The target was the protein component of bacterial ribonuclease P, the enzyme that trims the 5′ leader from precursor tRNAs.

Target sequence: MLPREKRLSKSKDIKNILKNGKRVSMNGMSLYVLEGRGRIGFITTRGFKNAVCRNRARRRVRGAFESEKISLDNYDLLFVIRPEVSNLDFSEIQETVRGLISDVKNR

The binder was a nanobody, numbered here sequentially along its chain.

Starting sequence: QVQLVETGGGLVQPGGSLRLSCTASGFTGDLKVGTWYRQAPGKQRELVAVIFVRRNQLNYTDSVRGRFTISRDNTKNMVYLQMNSLKPEDTAVYYCNVNGLRSWGQGTQVTVSS

The predicted pose of the binder on its target:
């Protein structure tokens, strides 16, 4: 679990990055990026079977991100996770996360 | 220990074609996702193409869509990149990856020069 100052979790901050952030999407996930102070958040959309499924999807995407060991520095990140992620193997989640990060950096 | 080896790069004129191959030495298990990235001098590594094997879902960066084709060999766990209508802006070192491995090969140089 990230320290509190590294989490992008407050409703106001999430609304801001959704409105003003650069967006890229792949394979049931979207990544939003905005200049900030190195925070990251993981939220789920509607359509998951239940809270257990939502929490599992969030944990798997967070785990994949953390395994990439990427420095955020001056950017805030938000992953938006859709229900189809529940059908992905972890390898697919890992490459989706890696690809989203690469794509957003090159835009 | 999995070692990624990229082959098939070279010097080619604009409008030419190359076919890149990716070998994953020491790889055990099923290929679930194959990718190609590239890195031009002074730039960050960028995604070029990805194939999600089970769903046969392909994704390409916009600058190569319609010109490049990612594919794989089911029997050999190999990943390929067919590169047609090459442009000078495609000049880069190309890297493959399989199943989201954190390690990278040395890559293969593609140079498109007029």
């Amino acid at each position: 679990m990230l320290p509190r100052e590294k989490r992008l979790s407050k409703s106001k901050d999430i609304k801001n990055i959704l409105k003003n952030g650069k967006r890229v999407s792949m394979n049931g996930m979207s990544l939003y990026v905005l200049e900030g102070r190195g925070r990251i958040g993981f939220i789920t959309t509607r359509g998951f079977k239940n809270a257990v499924c939502r929490n599992r999807a969030r944990r798997r995407v967070r785990g994949a991100f953390e395994s990439e060991k990427i420095s955020l520095d001056n950017y805030d990140l938000l992953f938006v996770i859709r229900p189809e992620v529940s059908n992905l193997d972890f390898s697919e989640i890992q490459e989706t996360v890696r690809g989203l990060i690469s794509d957003v950096k090159n835009r | 220990q999995v070692q990624l080896v990229e082959t098939g790069g070279g010097l080619v004129q604009p409008g030419g074609s190359l076919r890149l191959s990716c070998t994953a030495s020491g790889f055990t298990g099923d290929l679930k996702v194959g990718t190609w990235y590239r890195q031009a001098p002074g730039k960050q590594r960028e995604l070029v193409a990805v194939i999600f094997v089970r769903r046969n879902q392909l994704n390409y960066t916009d600058s190569v869509r319609g010109r490049f084709t990612i594919s794989r060999d089911n029997t050999k766990n190999m990943v390929y990149l067919q590169m047609n209508s090459l442009k000078p802006e495609d000049t880069a070192v190309y890297y493959c990856n399989v199943n989201g491995l954190r390690s990278w090969g040395q890559g293969t140089q593609v140079t498109v020069s007029s």

The site lay mainly along the target's C-terminal helix, including Ser91, Glu92, Gln94, Glu95, Arg98 and Ser102. Around it were Asn87 and Asp89, Met26 and Asn27 at the end of a strand, and Ser67 on another helix. All structures and effects on binding described here were computed, and none was tested experimentally. Each mutant was compared with the reference, the best design up to that point.

Our model estimated that R54K, in CDR2, did not change binding. The binder's Arg54 had only grazed the target's Asn87 and Asp89, and lysine sat just as loosely by Asn87 and Glu92. Both side chains are long and positive, so little was presumably at stake. The starting design remained the reference.

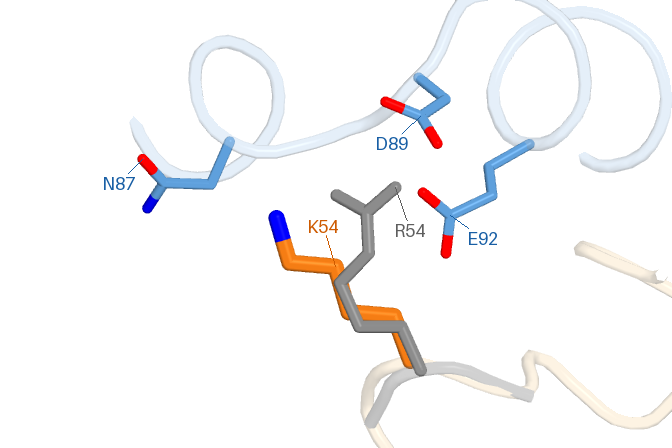
R54K beside the target's Asn87, Asp89 and Glu92, with the old side chain in gray, the new one in orange and target residues in blue. Each close-up shows one of several predicted models, with close polar atoms joined by dashes; the description keeps to bonds found in a majority of the models.

Swapping in F52T left a far weaker predicted binder. Phe52, in CDR2, had rested against the target's Met26, Asn27 and Glu92, and with threonine the complex could not be modeled reliably. A short, branched side chain probably could not cover the surface spanned by the ring. Phenylalanine stayed.

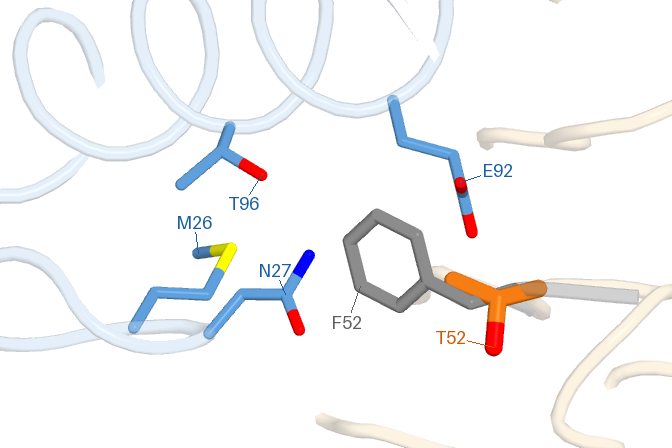
F52T laid onto the reference's pose, with the target's Met26, Asn27, Glu92 and Thr96.

With R102H, in CDR3, predicted binding rose. The binder's Arg102 had lain against the target's Ser67 and hydrogen-bonded to its backbone; histidine kept the contact but lost the bond. The contacts therefore did not explain the gain, though removing a positive charge near the target's Arg98 may have helped. This mutant became the reference.

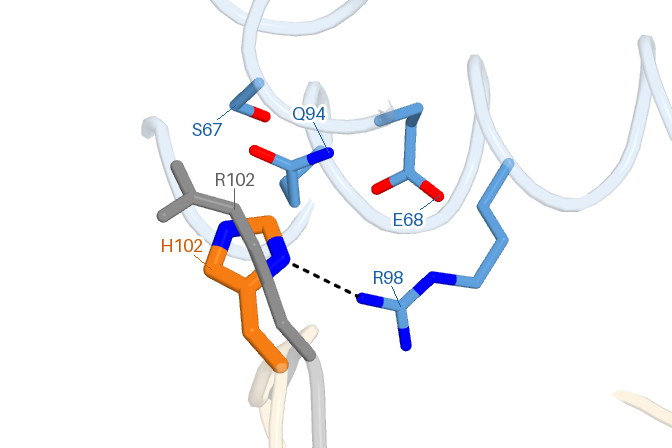
R102H with the target's Ser67, Glu68, Gln94 and Arg98.

Carrying G100R, the nanobody was expected to bind much less readily. Gly100, in CDR3, had made a backbone hydrogen bond to the target's Arg98, and the mutant found no convincing placement. Where the main chain ran so close to the helix, arginine was probably too bulky, and its charge may have opposed that of Arg98. The swap was dropped.

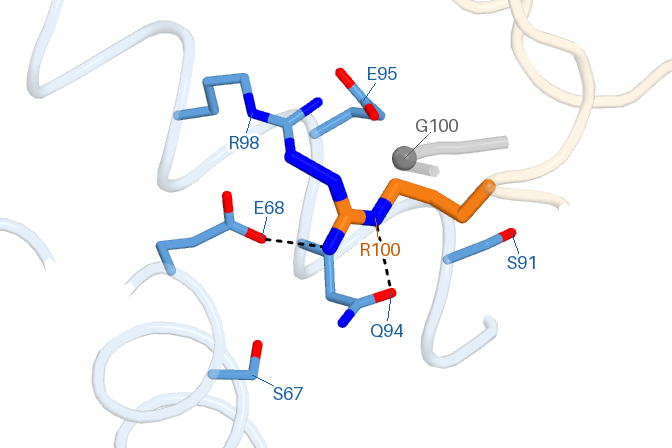
G100R among the target's Ser67, Glu68, Ser91, Gln94, Glu95 and Arg98.

When R54K was tried on the histidine-bearing reference, predicted affinity was neither raised nor lowered. In this background the binder's Arg54 had formed a salt bridge with the target's Glu92 and a hydrogen bond to the backbone of Asn87, whereas lysine merely brushed both. That these bonds could go without evident cost suggested they contributed little. Arginine was retained.

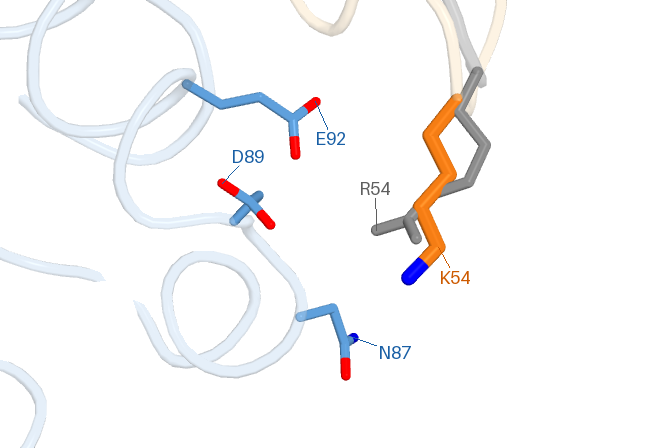
R54K in the R102H background, near the target's Asn87, Asp89 and Glu92.

The N99D mutant behaved as a poorer binder in the model. Asn99, in CDR3, had touched the target's Ser91 and made a backbone hydrogen bond to it; aspartate preserved only the touch. Since the two residues are nearly the same shape, the likelier culprit was the negative charge, brought toward a surface already bearing the target's Asp89, Glu92 and Glu95. The reference stood.

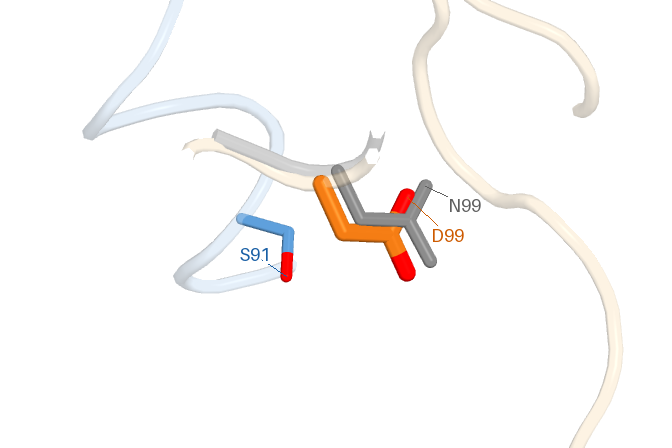
N99D next to the target's Ser91.

Our model estimated that F52H sharply diminished binding. The binder's Phe52 had bridged the target's Met26, Asn27 and Glu92, but histidine gave no trustworthy docked structure. A flat ring alone was evidently insufficient, perhaps because imidazole is smaller and more polar, and so a poorer partner for methionine. The swap was set aside.

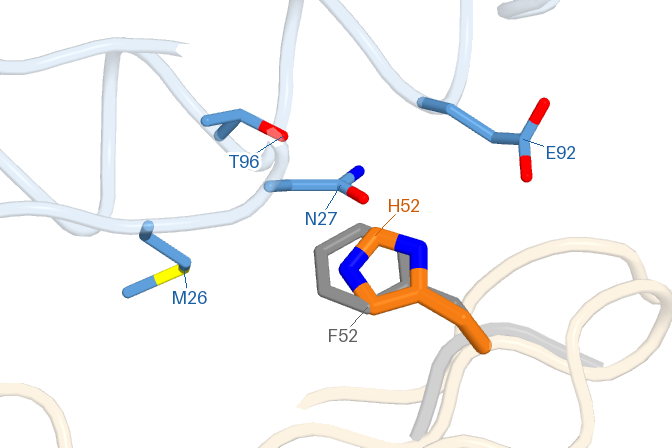
F52H laid onto the reference's pose, with the target's Met26, Asn27, Glu92 and Thr96.

Swapping in G100A gave a stronger predicted binder. Alanine preserved the backbone hydrogen bond that the binder's glycine had made to the target's Arg98, and also settled against Gln94 and Glu95. The neighboring binder residue, Asn99, lost its backbone bond to Ser91. The methyl group plausibly filled a small gap that arginine had overfilled, and may also have steadied the loop. This mutant, with both R102H and G100A, became the reference.

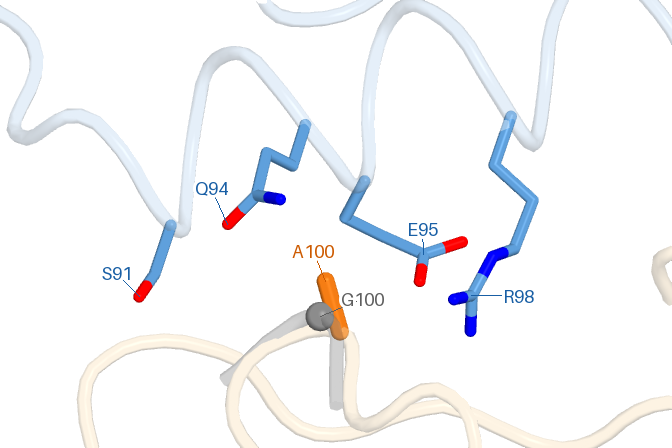
G100A with the target's Ser91, Gln94, Glu95 and Arg98.

With L101I, predicted binding stayed level. Leu101, in CDR3, had engaged the target's Arg98 through a backbone hydrogen bond, and isoleucine did the same. An interaction made by the main chain could reasonably survive an exchange between such similar side chains. Leucine was kept.

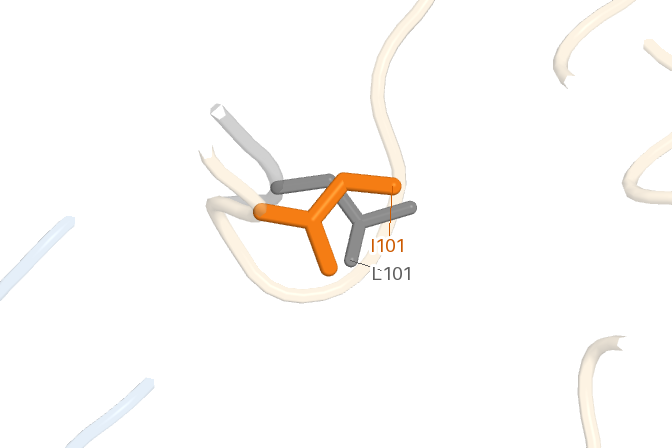
L101I, with no target residue close enough to be drawn.

Carrying N97G, the nanobody was expected to bind far less readily. Asn97, at the base of CDR3, had only skimmed the target's Arg98, and glycine made no persistent contact. Further along the binder's loop, Leu101 lost its backbone bond to Arg98, while His102 gained a hydrogen bond to that residue. So large a penalty for so marginal a contact suggested a structural role, with glycine loosening the loop. The swap was not taken forward.

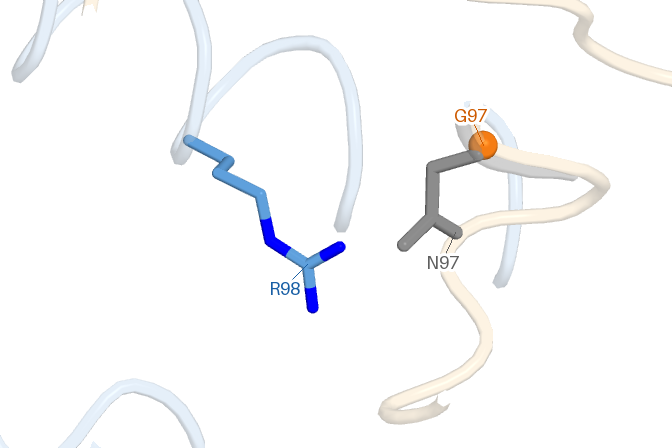
N97G near the target's Arg98.

For A100H, predicted affinity was greatly lowered. The binder's Ala100 had fitted against the target's Gln94 and Glu95; histidine spread over Ser91 and Arg98 as well and hydrogen-bonded to Glu95. Yet the backbone bonds to Arg98 from binder positions 100 and 101 both disappeared, as did the contact between the binder's Val33 and Ser91. The ring probably wedged the loop away from the helix, at a cost its new contacts could not repay. Alanine stayed.

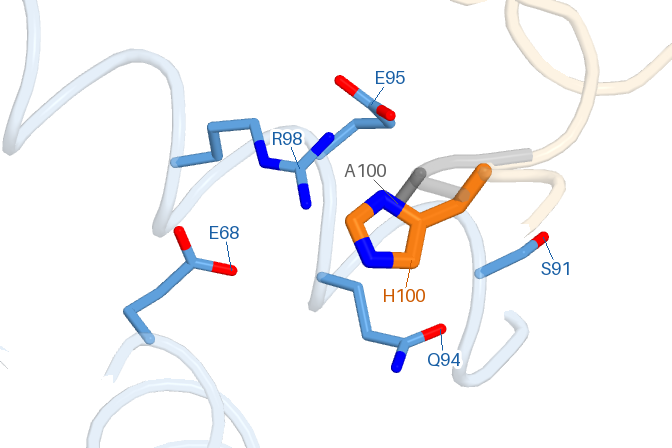
A100H among the target's Glu68, Ser91, Gln94, Glu95 and Arg98.

The T35L mutant behaved as a severely compromised binder in the model. Thr35, in CDR1, had sat against the target's Glu95, which also accepted a hydrogen bond from the binder's Tyr37. With leucine, no dependable binding arrangement emerged. A larger, wholly nonpolar side chain may have crowded that carboxylate while offering it no polar partner. The reference was unchanged.

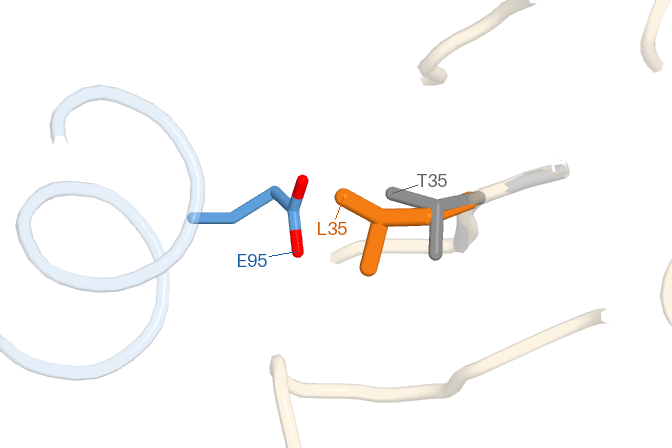
T35L laid onto the reference's pose, beside the target's Glu95.

Our model estimated that F52K greatly diminished binding. The contacts of the binder's Phe52 with the target's Met26, Asn27 and Glu92 gave way to an uncertain complex. Although lysine might in principle pair with Glu92, a thin, flexible, charged chain apparently could not replace a broad hydrophobic face. The swap was discarded.

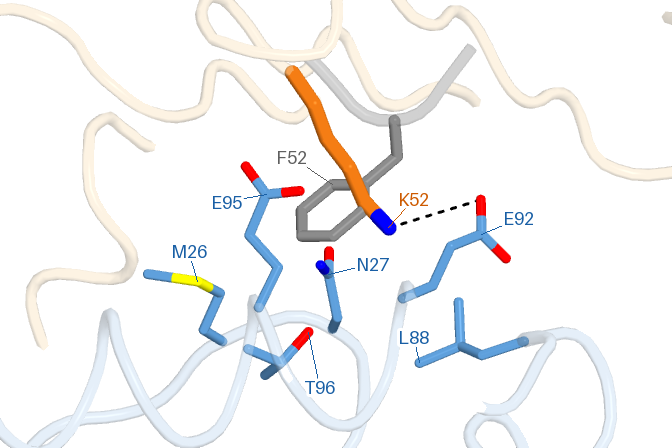
F52K with the target's Met26, Asn27, Leu88, Glu92, Glu95 and Thr96.

Swapping in F52G left a much weaker predicted binder. Glycine removed the side chain that had met the target's Met26, Asn27 and Glu92, and the nanobody's position could no longer be assigned with confidence. An unfilled space, possibly with a floppier CDR2, was the simplest explanation. Phenylalanine again remained.

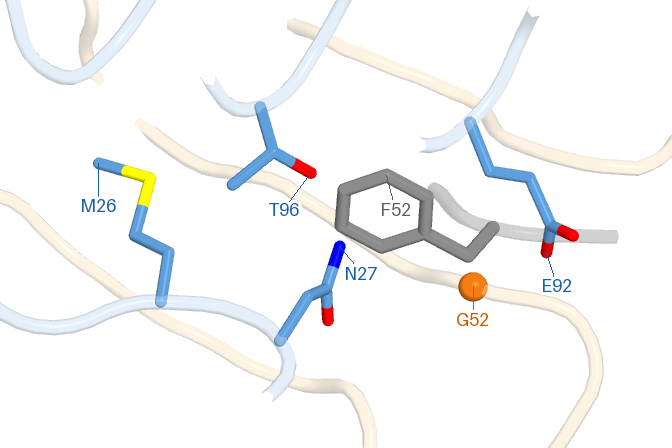
F52G with the target's Met26, Asn27, Glu92 and Thr96.

With F52Y, predicted binding held about level. Tyrosine kept phenylalanine's contacts with the target's Asn27 and Glu92 and added a hydrogen bond to Thr96. It gave up Met26, which the binder's Leu47 now touched, and the binder's Arg54 lost its salt bridge to Glu92. Retaining the six-membered aromatic ring seemed to be what mattered, with the other changes roughly balancing. The reference kept Phe52.

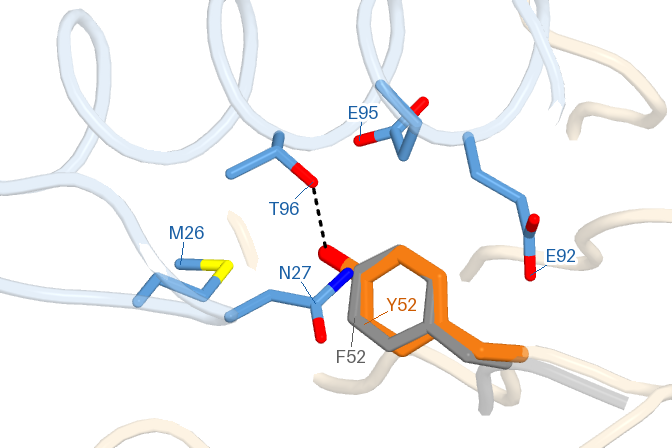
F52Y with the target's Met26, Asn27, Glu92, Glu95 and Thr96.

Carrying Q57T, the nanobody was expected to bind much as before. Gln57, in CDR2, had hydrogen-bonded to the target's Asn27, and the shorter threonine made no lasting contact. The binder's Arg55 also lost its bond to Asn27, and Arg54 its salt bridge to Glu92. These polar links were probably worth little because water could take their place. The swap was not adopted.

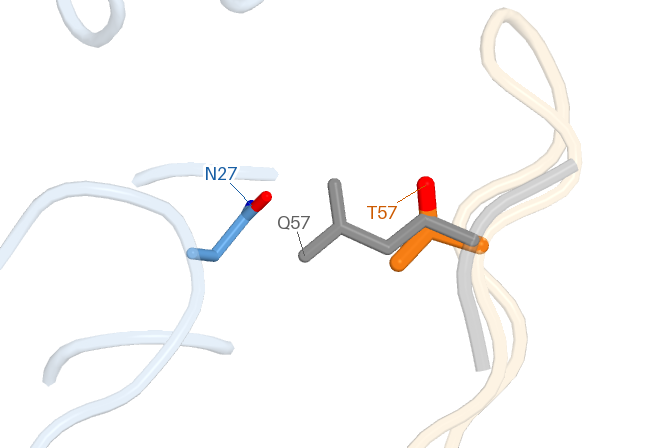
Q57T near the target's Asn27.

The best design overall carried G100A and R102H, and was predicted to bind far better than the starting nanobody, with a confidently modeled interface.

Final sequence: QVQLVETGGGLVQPGGSLRLSCTASGFTGDLKVGTWYRQAPGKQRELVAVIFVRRNQLNYTDSVRGRFTISRDNTKNMVYLQMNSLKPEDTAVYYCNVNALHSWGQGTQVTVSS

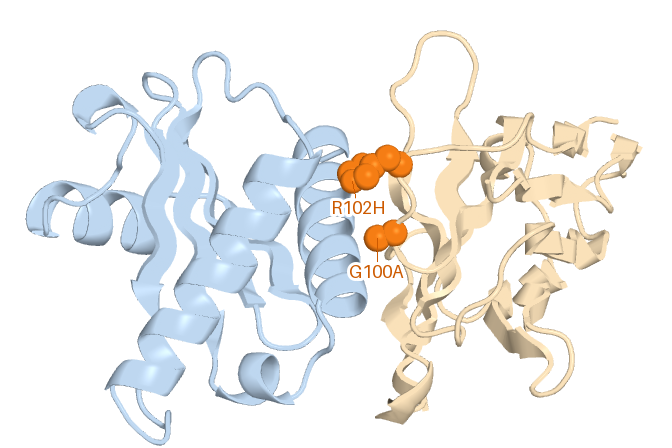
The final complex, with the target in pale blue, the binder in pale orange and the side chains that differ from the start as orange spheres.

Taken together, the predictions favored a binder that fitted closely along the target's helix around Glu95 and Arg98. In CDR3 that meant alanine at 100, backbone bonds from positions 100 and 101 to Arg98, and histidine rather than arginine at 102, against Ser67. They also favored phenylalanine or tyrosine at binder position 52, over the target's Asn27 and Glu92, and keeping the small, polar Thr35 against Glu95. The binder's Tyr37 and Trp104 lay against Arg98, and its Lys32 paired with Asp89, but those positions were never varied.

The similar replacements tried at binder positions 54, 57 and 101 were tolerated. The predictions argued against bulk at 100, leucine at 35, a negative charge at 99, glycine at 97, and small or charged residues or histidine at 52. On this surface, they rewarded a snug fit more than additional hydrogen bonds.